Biochemist: The target is large ribosomal subunit protein uL23: MDAKINYPVISEKAVNMIETQNKITFIVTKDATKPEVKKAVEDRYKVKVEKVNMLRDMNGRKKAIVKLTKEFKASELASKIGMI

The starting antibody Fv, with heavy (HC) and light (LC) chains each numbered sequentially, is: VH: EVQLQQSGTVLARPGASVKMSCEASGYTFTDYYFHWVKQRPGQGLEWIGAIYLESGKTSYIQKFKGKAKLTAVTSTTSVYMELSSLTNEDSAVYYCTLSIMLNNVLYWGQGTLVTVSA VL: EIVLTQSPVTLSVTPGDSVSLSCRASRDVDSLLHWFQQTSHESPRLLIKYISRRASGIPSRFSGSGSGTDFTLSINSVETEDFGMYFCQQALGLPLTFGGGTKLEIK

Modelled complex:
């Protein structure tokens, strides 16, 4: 379980996606892969992940946009990890 | 709600070591990071270091390398900080704090007062 | 190391006044800027997380704003229990760092 999830993204866009798209966005380590992030989120937070999209921002930070399966509410997870 | 309980007040002599504890209770994820923060009277807050509960991996500010040692016990969701070679400059309140993710919001313990005097 | 500079050092006010406390960061902190209250010799209490989000149980008279490197904690109509120290804190980089604090005291 070596994927390194650093912190959540709390932009208006990222927060809106929690409610509208069941997605939580994290900053991850530069060496993190989609499977590692999926496994880390599922194992650490006891949810199921539908997909992970990765991108880099203008400062070179790697973002992981994590969509949960419909059985899990991203808003509930976000509240439990202190994002709300 | 996560709650942090720290060990009690310590009176120590210069040159001694002290080991203090912090135990978390409440909702439990596996990604707890415990941070320790120092506050001297009339001074601000100073981050000492952090420990990842599951792995025991640590990070320290340079000033506290060799001075502070953090350890963790996963089964009780507890961490310990040992301060060595105590001086008057170590007299302070030491806060245990916790985040869910390394760089996230901190939850605070009640503090442990350490007084070092001859 | 990310330096946080708070101003003013001390604010002397009468209950009912509205105040603003400033925190300036030495670089952009990617919204990882939090505000804490510390009254008496108790542990810091989280007020505002992520620049502008009130923590659970915090009265609506507390609000946060700002962007980039300039941040403000506002207290609308100060109450007697609000007197004490206020710290900003960045969580973007290790070491985690705190502002020097603003003391809110009764005039």
């Amino acid at each position: 379980m070596d994927a390194k999830i650093n912190y959540p993204v709390i932009s208006e866009k990222a927060v809106n996606m929690i409610e509208t798209q069941n997605k939580i966005t994290f900053i991850v380590t530069k060496d993190a892969t989609k499977p590692e992030v999926k496994k880390a989120v599922e194992d650490r937070y006891k949810v199921k992940v539908e997909k992970v999209n990765m991108l880099r921002d203008m400062n070179g930070r790697k973002k992981a946009i994590v969509k949960l399966t419909k059985e899990f509410k991203a808003s509930e997870l976000a509240s439990k990890i202190g994002m709300i | 709600e996560v709650q942090l309980q720290q060990s009690g007040t310590v009176l120590a002599r210069p040159g001694a070591s002290v080991k203090m504890s912090c135990e978390a209770s409440g909702y439990t994820f596996t990604d707890y990071y415990f941070h320790w923060v120092k506050q001297r009277p009339g001074q601000g807050l100073e981050w000492i270091g952090a420990i990842y509960l599951e792995s025991g991996k640590t990070s320290y500010i340079q000033k506290f390398k060799g001075k502070a040692k953090l350890t963790a016990v996963t089964s009780t969701t507890s961490v310990y900080m040992e301060l060595s070679s105590l001086t008057n400059e170590d007299s302070a309140v030491y806060y245990c704090t916790l985040s869910i993710m390394l760089n996230n919001v901190l939850y605070w313990g009640q503090g442990t007062l350490v007084t070092v005097s001859a | 190391e990310i330096v946080l500079t708070q101003s003013p050092v001390t604010l002397s006010v009468t209950p009912g006044d509205s105040v603003s406390l400033s925190c300036r960061a030495s670089r952009d902190v990617d919204s990882l800027l939090h505000w804490f209250q510390q009254t008496s010799h108790e542990s810091p209490r989280l007020l505002i997380k992520y620049i502008s989000r009130r923590a659970s149980g915090i009265p609506s008279r507390f609000s946060g704003s700002g962007s980039g490197t300039d941040f403000t904690l506002s207290i609308n109509s100060v109450e007697t229990e609000d007197f004490g120290m206020y710290f900003c804190q960045q969580a973007l980089g290790l070491p985690l760092t705190f502002g020097g604090g603003t003391k809110l005291e009764i005039k």

Structural biologist: All structures and binding changes here are computed predictions, not observations.

Biochemist: What comes of HC threonine 28 to aspartate, HC tyrosine 52 to lysine and LC leucine 32 to valine?

Structural biologist: Predicted affinity is much lower. Originally, LC Leu32 rests against target Tyr7, HC Tyr52 grazes target Arg44, and HC Thr28 has no stable partner. The mutant cannot be placed reliably, so the cause is unclear. The starting sequence remains the working design.

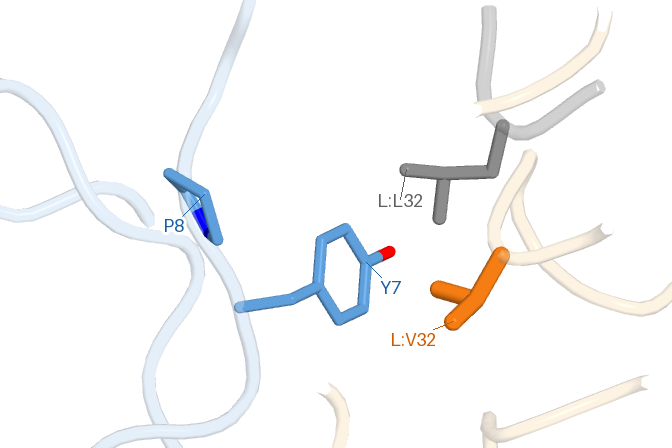
LC leucine 32 to valine beside target Tyr7 and Pro8, with the old side chain gray, the new one orange and target residues blue. Here and below, any dashes link polar atoms that lie close in one sampled model; the text follows the consensus of the predictions, so the two can differ.

Biochemist: How about LC aspartate 30 to leucine, leucine 32 to tryptophan, tyrosine 50 to isoleucine and leucine 92 to isoleucine?

Structural biologist: That lowers predicted affinity. LC Asp30, Leu32 and Leu92 surround target Tyr7, while LC Tyr50 meets target Ile10. The new arrangement is uncertain, but leucine cannot reproduce the aspartate's hydrogen bond to target Tyr7 or salt bridge to target Arg61, which may contribute.

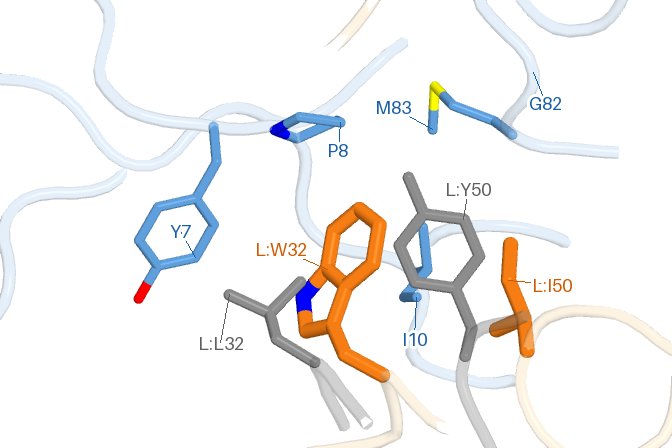
LC tyrosine 50 to isoleucine and leucine 32 to tryptophan, near target Tyr7, Pro8 and Ile10.

Biochemist: And HC tyrosine 52 to lysine, HC asparagine 104 to leucine and LC alanine 91 to glycine?

Structural biologist: Predicted affinity is much higher, and this becomes the working design. HC Leu104 trades a hydrogen bond to the target's Ile81 backbone for packing against target Gly82. HC Thr30, Tyr33 and Ser59 gain contacts with target Lys46, Arg44 and Met1, respectively, although HC Tyr27 and Asp31 lose theirs. LC residue 91 has no steady partner either way, and HC Lys52 brings a like charge near target Arg44. The new packing may outweigh that repulsion, but no single mutation can be credited.

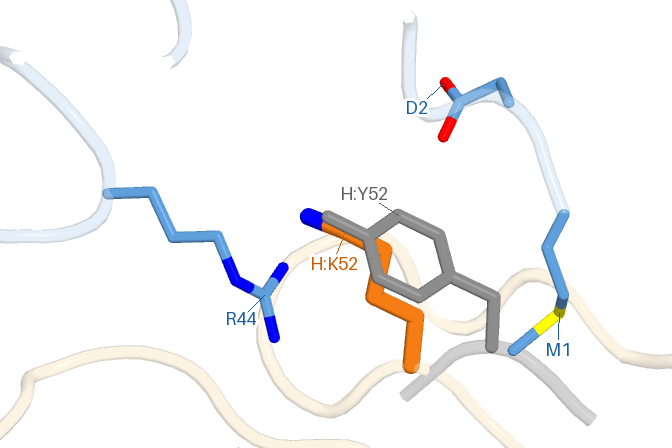
HC tyrosine 52 to lysine, with target Met1, Asp2 and Arg44.

Biochemist: What do HC tyrosine 33 to valine and methionine 101 to leucine do?

Structural biologist: They leave predicted affinity much lower. HC Tyr33 lies against target Met1 and Arg44, and valine holds neither. HC Met101 reaches target Tyr7, Pro8, Phe26 and Ile81, whereas leucine keeps only Pro8. A long, flexible side chain probably fits this hydrophobic patch better than a branched one.

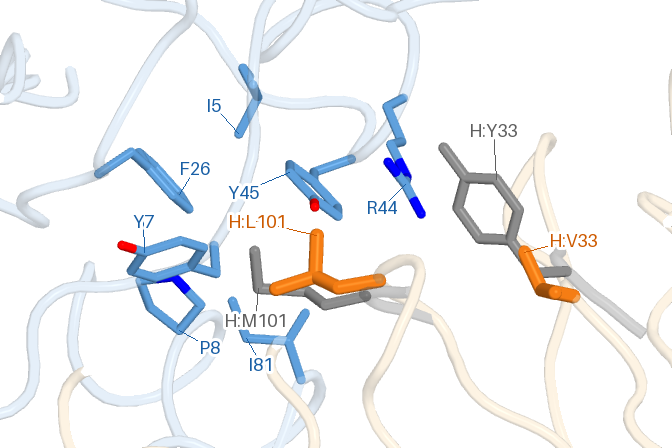
HC methionine 101 to leucine and tyrosine 33 to valine, among target Tyr7, Pro8, Phe26, Arg44 and Ile81.

Biochemist: Suppose HC isoleucine 100 to valine comes with LC aspartate 30 to tyrosine, leucine 92 to isoleucine and leucine 94 to phenylalanine?

Structural biologist: Predicted affinity is far lower, with no trustworthy placement. In the working design, HC Ile100 contacts target Ile81, LC Leu92 contacts target Tyr7, and LC Leu94 brushes target Met1. Removing LC Asp30's charge beside target Arg61 is again a plausible cost.

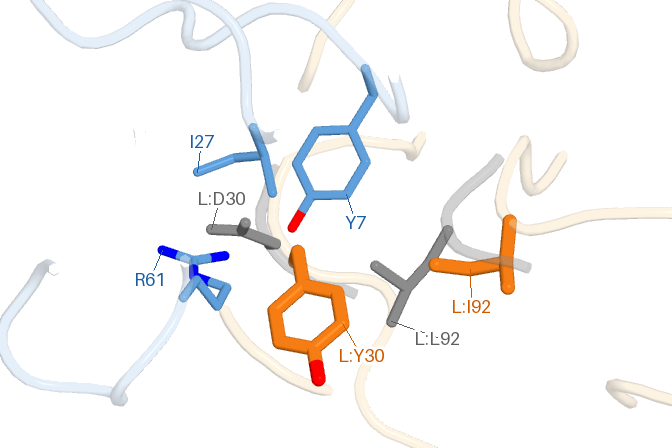
LC aspartate 30 to tyrosine and leucine 92 to isoleucine, near target Tyr7 and Arg61.

Biochemist: What about HC leucine 104 to methionine, plus LC aspartate 30 to glycine, leucine 32 to glutamine and tyrosine 50 to phenylalanine?

Structural biologist: This mutant also has much lower predicted affinity. Beforehand, HC Leu104 touches target Gly82, and LC Tyr50 covers target Pro8, Ile10 and Met83. The new geometry is unresolved, but losing LC Asp30 and making LC residue 32 polar could disrupt the enclosure around target Tyr7.

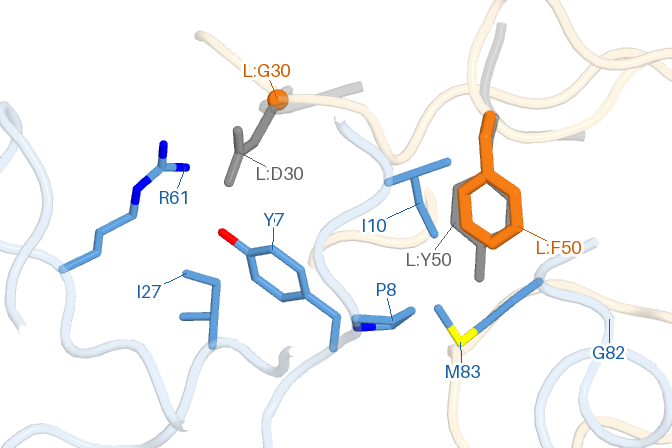
LC tyrosine 50 to phenylalanine and aspartate 30 to glycine, with target Tyr7, Ile10, Arg61 and Met83.

Biochemist: And HC lysine 52 to aspartate, serine 55 to aspartate and methionine 101 to alanine?

Structural biologist: Predicted affinity comes out much lower. HC Ser55 has no regular contact to lose, and an acid at HC 52 might be expected to suit target Arg44. Alanine, however, cannot fill the space HC Met101 occupies. That is my suspicion, though there is no dependable structure to check.

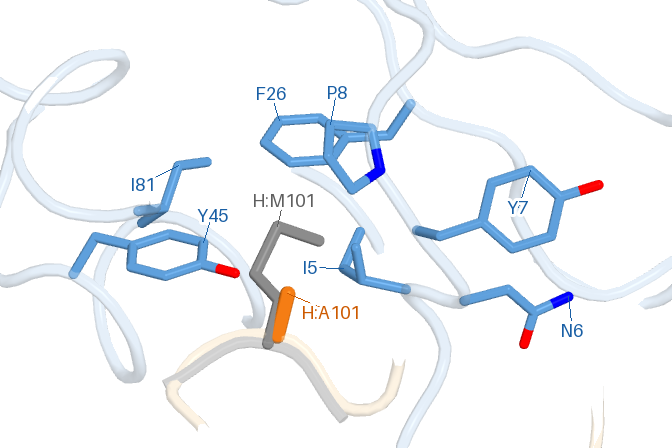
HC methionine 101 to alanine, amid target Tyr7, Pro8, Phe26 and Ile81.

Biochemist: What follows from HC threonine 28 to aspartate, tyrosine 32 to leucine and valine 105 to proline, with LC leucine 32 to valine?

Structural biologist: Higher predicted affinity, so all four join the working design. The HC Asp28 backbone hydrogen-bonds to target Lys46, HC Thr30 bonds to the target's Asp43 backbone, and LC Arg53 meets target Ile10. LC Val32 still touches target Tyr7. HC residue 32 loses a glancing contact with target Arg44, and HC residue 105 remains unengaged. All the first mutant's changes are now present, so their effect appears to depend on the surrounding sequence.

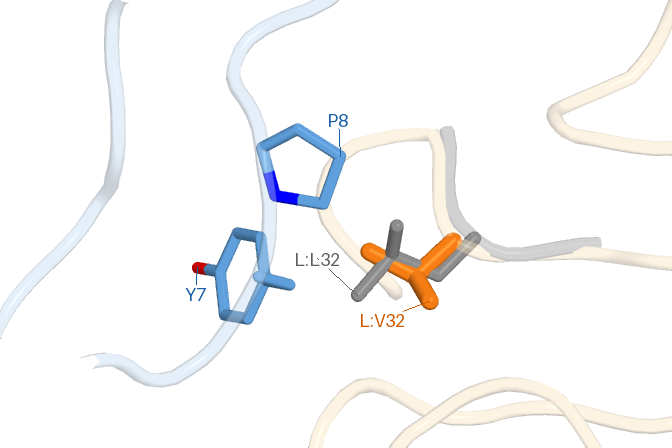
LC leucine 32 to valine, next to target Tyr7 and Pro8.

Biochemist: How do HC tyrosine 33 to lysine and LC valine 32 to arginine fare?

Structural biologist: Predicted affinity is far lower. HC Tyr33 contacts target Met1 and hydrogen-bonds to target Arg44, while LC Val32 sits against target Tyr7. No reliable complex emerges, but added positive charge may be unwelcome near target Arg44 and Arg61.

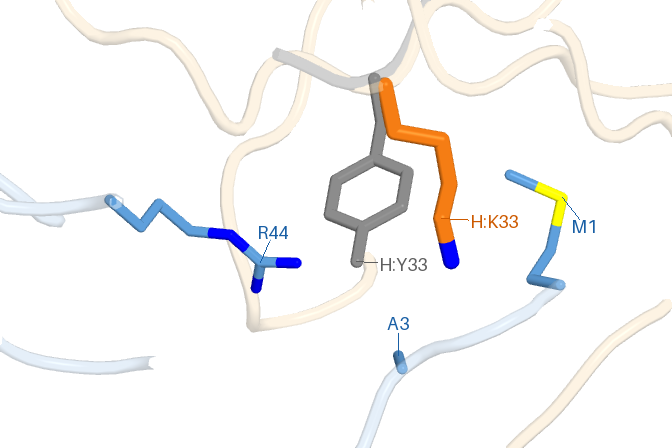
HC tyrosine 33 to lysine, overlaid on the earlier design's pose, with target Met1, Ala3 and Arg44.

Biochemist: And HC isoleucine 51 to serine with lysine 52 to arginine?

Structural biologist: The pair gives higher predicted affinity and is carried forward. HC Lys52 hydrogen-bonds to the target backbone at Asp2; arginine, with more donor groups, bonds at both Met1 and Asp2. That may help despite the nearby positive target Arg44. HC residue 51 only skims target Met1 either way. Elsewhere, the HC Asp31 backbone gains a bond to target Arg44, while HC Thr30 loses its bond to target Asp43.

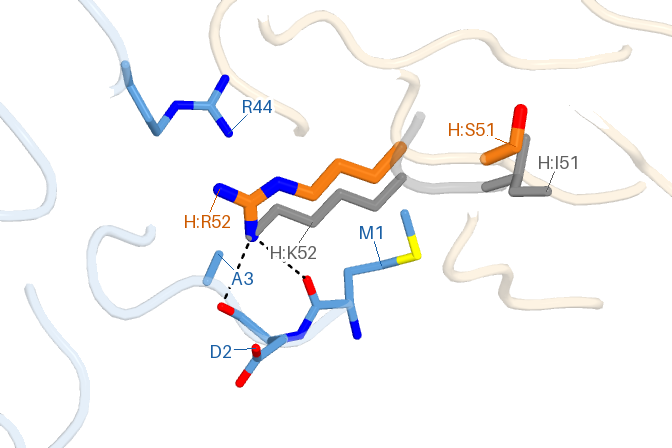
HC lysine 52 to arginine and isoleucine 51 to serine, beside target Met1, Asp2 and Arg44.

Biochemist: What happens with HC tyrosine 27 to aspartate and LC tyrosine 50 to tryptophan?

Structural biologist: Predicted affinity is lower. LC Trp50 keeps target Pro8 and Ile10, adds Met83 and hydrogen-bonds to the Gly82 backbone. HC residue 27 has no stable contact before or after, yet nearby HC Phe29 loses target Tyr45 and Ile81. That lost packing may outweigh the gains.

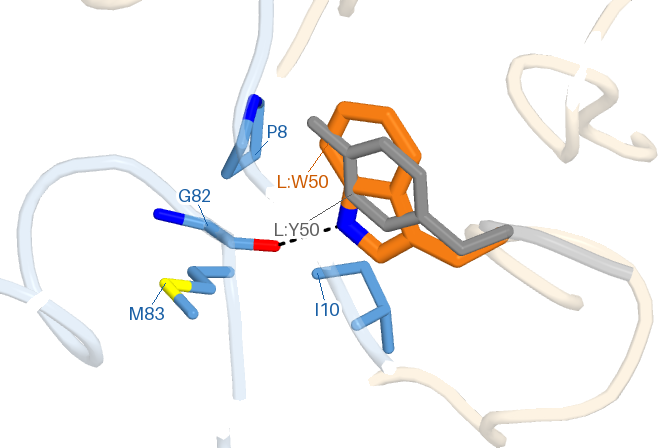
LC tyrosine 50 to tryptophan, with target Pro8, Ile10, Gly82 and Met83.

Biochemist: How about HC tyrosine 27 to tryptophan, phenylalanine 29 to valine, threonine 58 to glutamine and leucine 102 to methionine?

Structural biologist: Together they lower predicted affinity. HC Phe29 spans target Tyr45, Leu77, Lys80 and Ile81, but the smaller valine reaches only Lys80. Contacts at the other mutated positions are unchanged, making the missing ring the likeliest explanation.

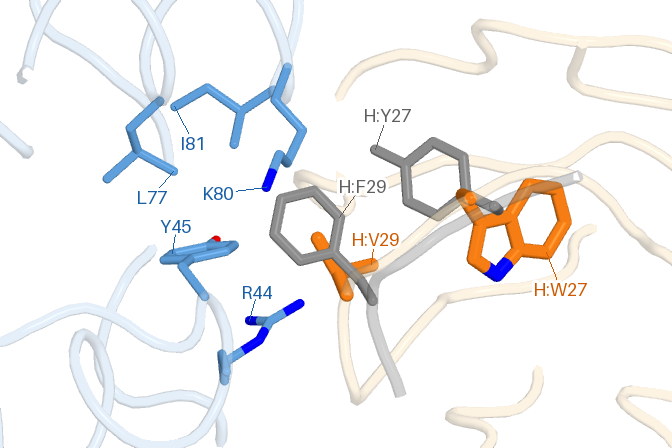
HC phenylalanine 29 to valine and tyrosine 27 to tryptophan, with target Tyr45, Leu77, Lys80 and Ile81.

Biochemist: And HC phenylalanine 29 to tyrosine, HC lysine 57 to histidine and LC tyrosine 50 to tryptophan?

Structural biologist: Again, predicted affinity is lower. HC Tyr29 loses target Leu77 and Ile81, perhaps because its hydroxyl suits them poorly. HC His57 touches target Met1 but gives up lysine's salt bridge to target Asp2. LC Trp50 makes the same extra contacts as before, without rescuing the mutant.

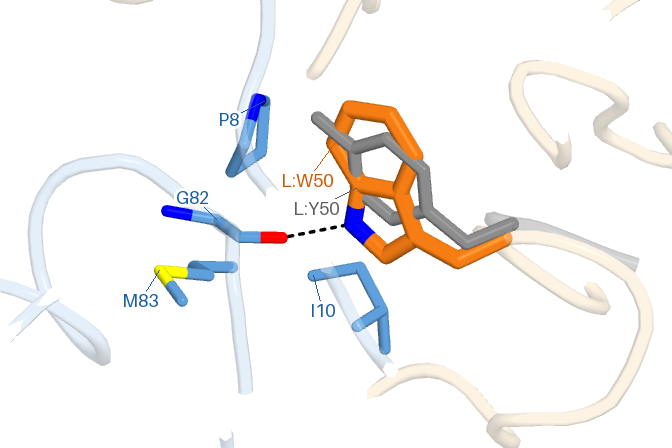
LC tyrosine 50 to tryptophan, near target Pro8, Ile10, Gly82 and Met83.

Biochemist: What of HC tyrosine 27 to lysine, HC isoleucine 100 to valine and LC aspartate 28 to proline?

Structural biologist: The result is lower predicted affinity. HC Val100 preserves isoleucine's contacts, and HC residue 27 stays unengaged. LC Pro28 forfeits a salt bridge to target Arg61, and the one between HC Lys57 and target Asp2 also disappears, so weaker charge pairing may be responsible.

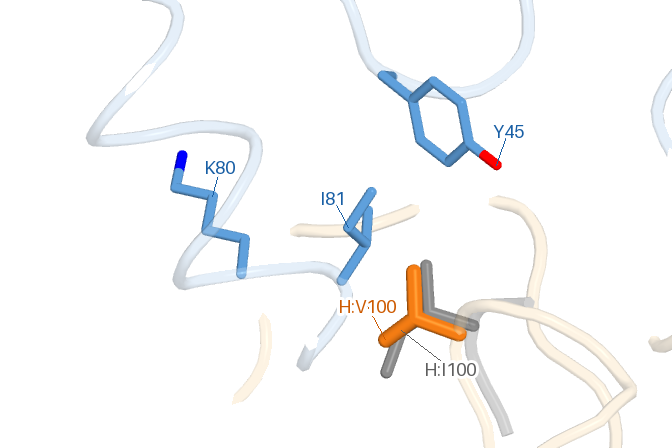
HC isoleucine 100 to valine, beside target Tyr45, Lys80 and Ile81.

Biochemist: And HC lysine 57 to tyrosine, threonine 58 to methionine and leucine 102 to tyrosine, with LC arginine 53 to phenylalanine?

Structural biologist: Predicted affinity is much lower. HC Tyr57 swaps the salt bridge with target Asp2 for contact with target Met1. HC residues 58, 59 and 102 all leave that methionine, with HC Tyr102 moving to target Asn6. LC Phe53 keeps target Ile10 but loses Ile84. The damage is probably shared.

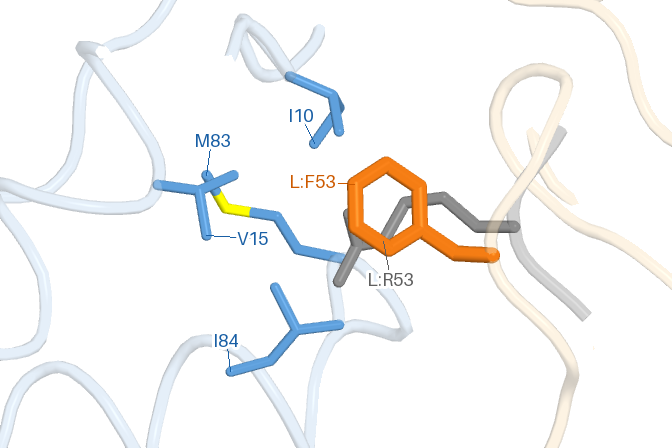
LC arginine 53 to phenylalanine, with target Ile10, Val15, Met83 and Ile84.

Biochemist: Which design is best overall?

Structural biologist: The working design that acquires HC Ser51 and Arg52, with much higher predicted affinity than the start: VH: EVQLQQSGTVLARPGASVKMSCEASGYDFTDLYFHWVKQRPGQGLEWIGASRLESGKTSYIQKFKGKAKLTAVTSTTSVYMELSSLTNEDSAVYYCTLSIMLNLPLYWGQGTLVTVSA VL: EIVLTQSPVTLSVTPGDSVSLSCRASRDVDSVLHWFQQTSHESPRLLIKYISRRASGIPSRFSGSGSGTDFTLSINSVETEDFGMYFCQQGLGLPLTFGGGTKLEIK

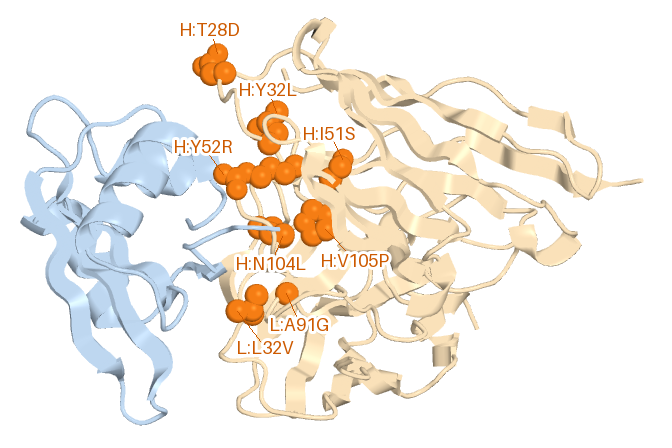
The final complex, with the target pale blue, the binder pale orange and side chains that differ from the start as orange spheres.

Biochemist: So what does this target want from a binder?

Structural biologist: The predictions favor two hydrophobic anchors: phenylalanine at HC 29 against target Tyr45, Leu77, Lys80 and Ile81, and flexible methionine at HC 101 against target Tyr7, Pro8, Phe26 and Ile81. Aliphatic residues at LC 32 and 92 flank target Tyr7, and LC Tyr50 covers target Pro8 and Ile10.

Around these, they favor matched polar groups: aspartates at LC 28 and 30 for target Arg61, HC Asp31 and Tyr33 for target Arg44, and HC Arg52 and Lys57 for the target's N-terminal backbone and Asp2.

They argue against shrinking the anchors, adding a hydroxyl at HC 29, replacing HC Tyr33 or trading away salt bridges. Extra contacts from a larger ring do not guarantee improvement. Because the mutations come in groups, each single-position preference remains an inference.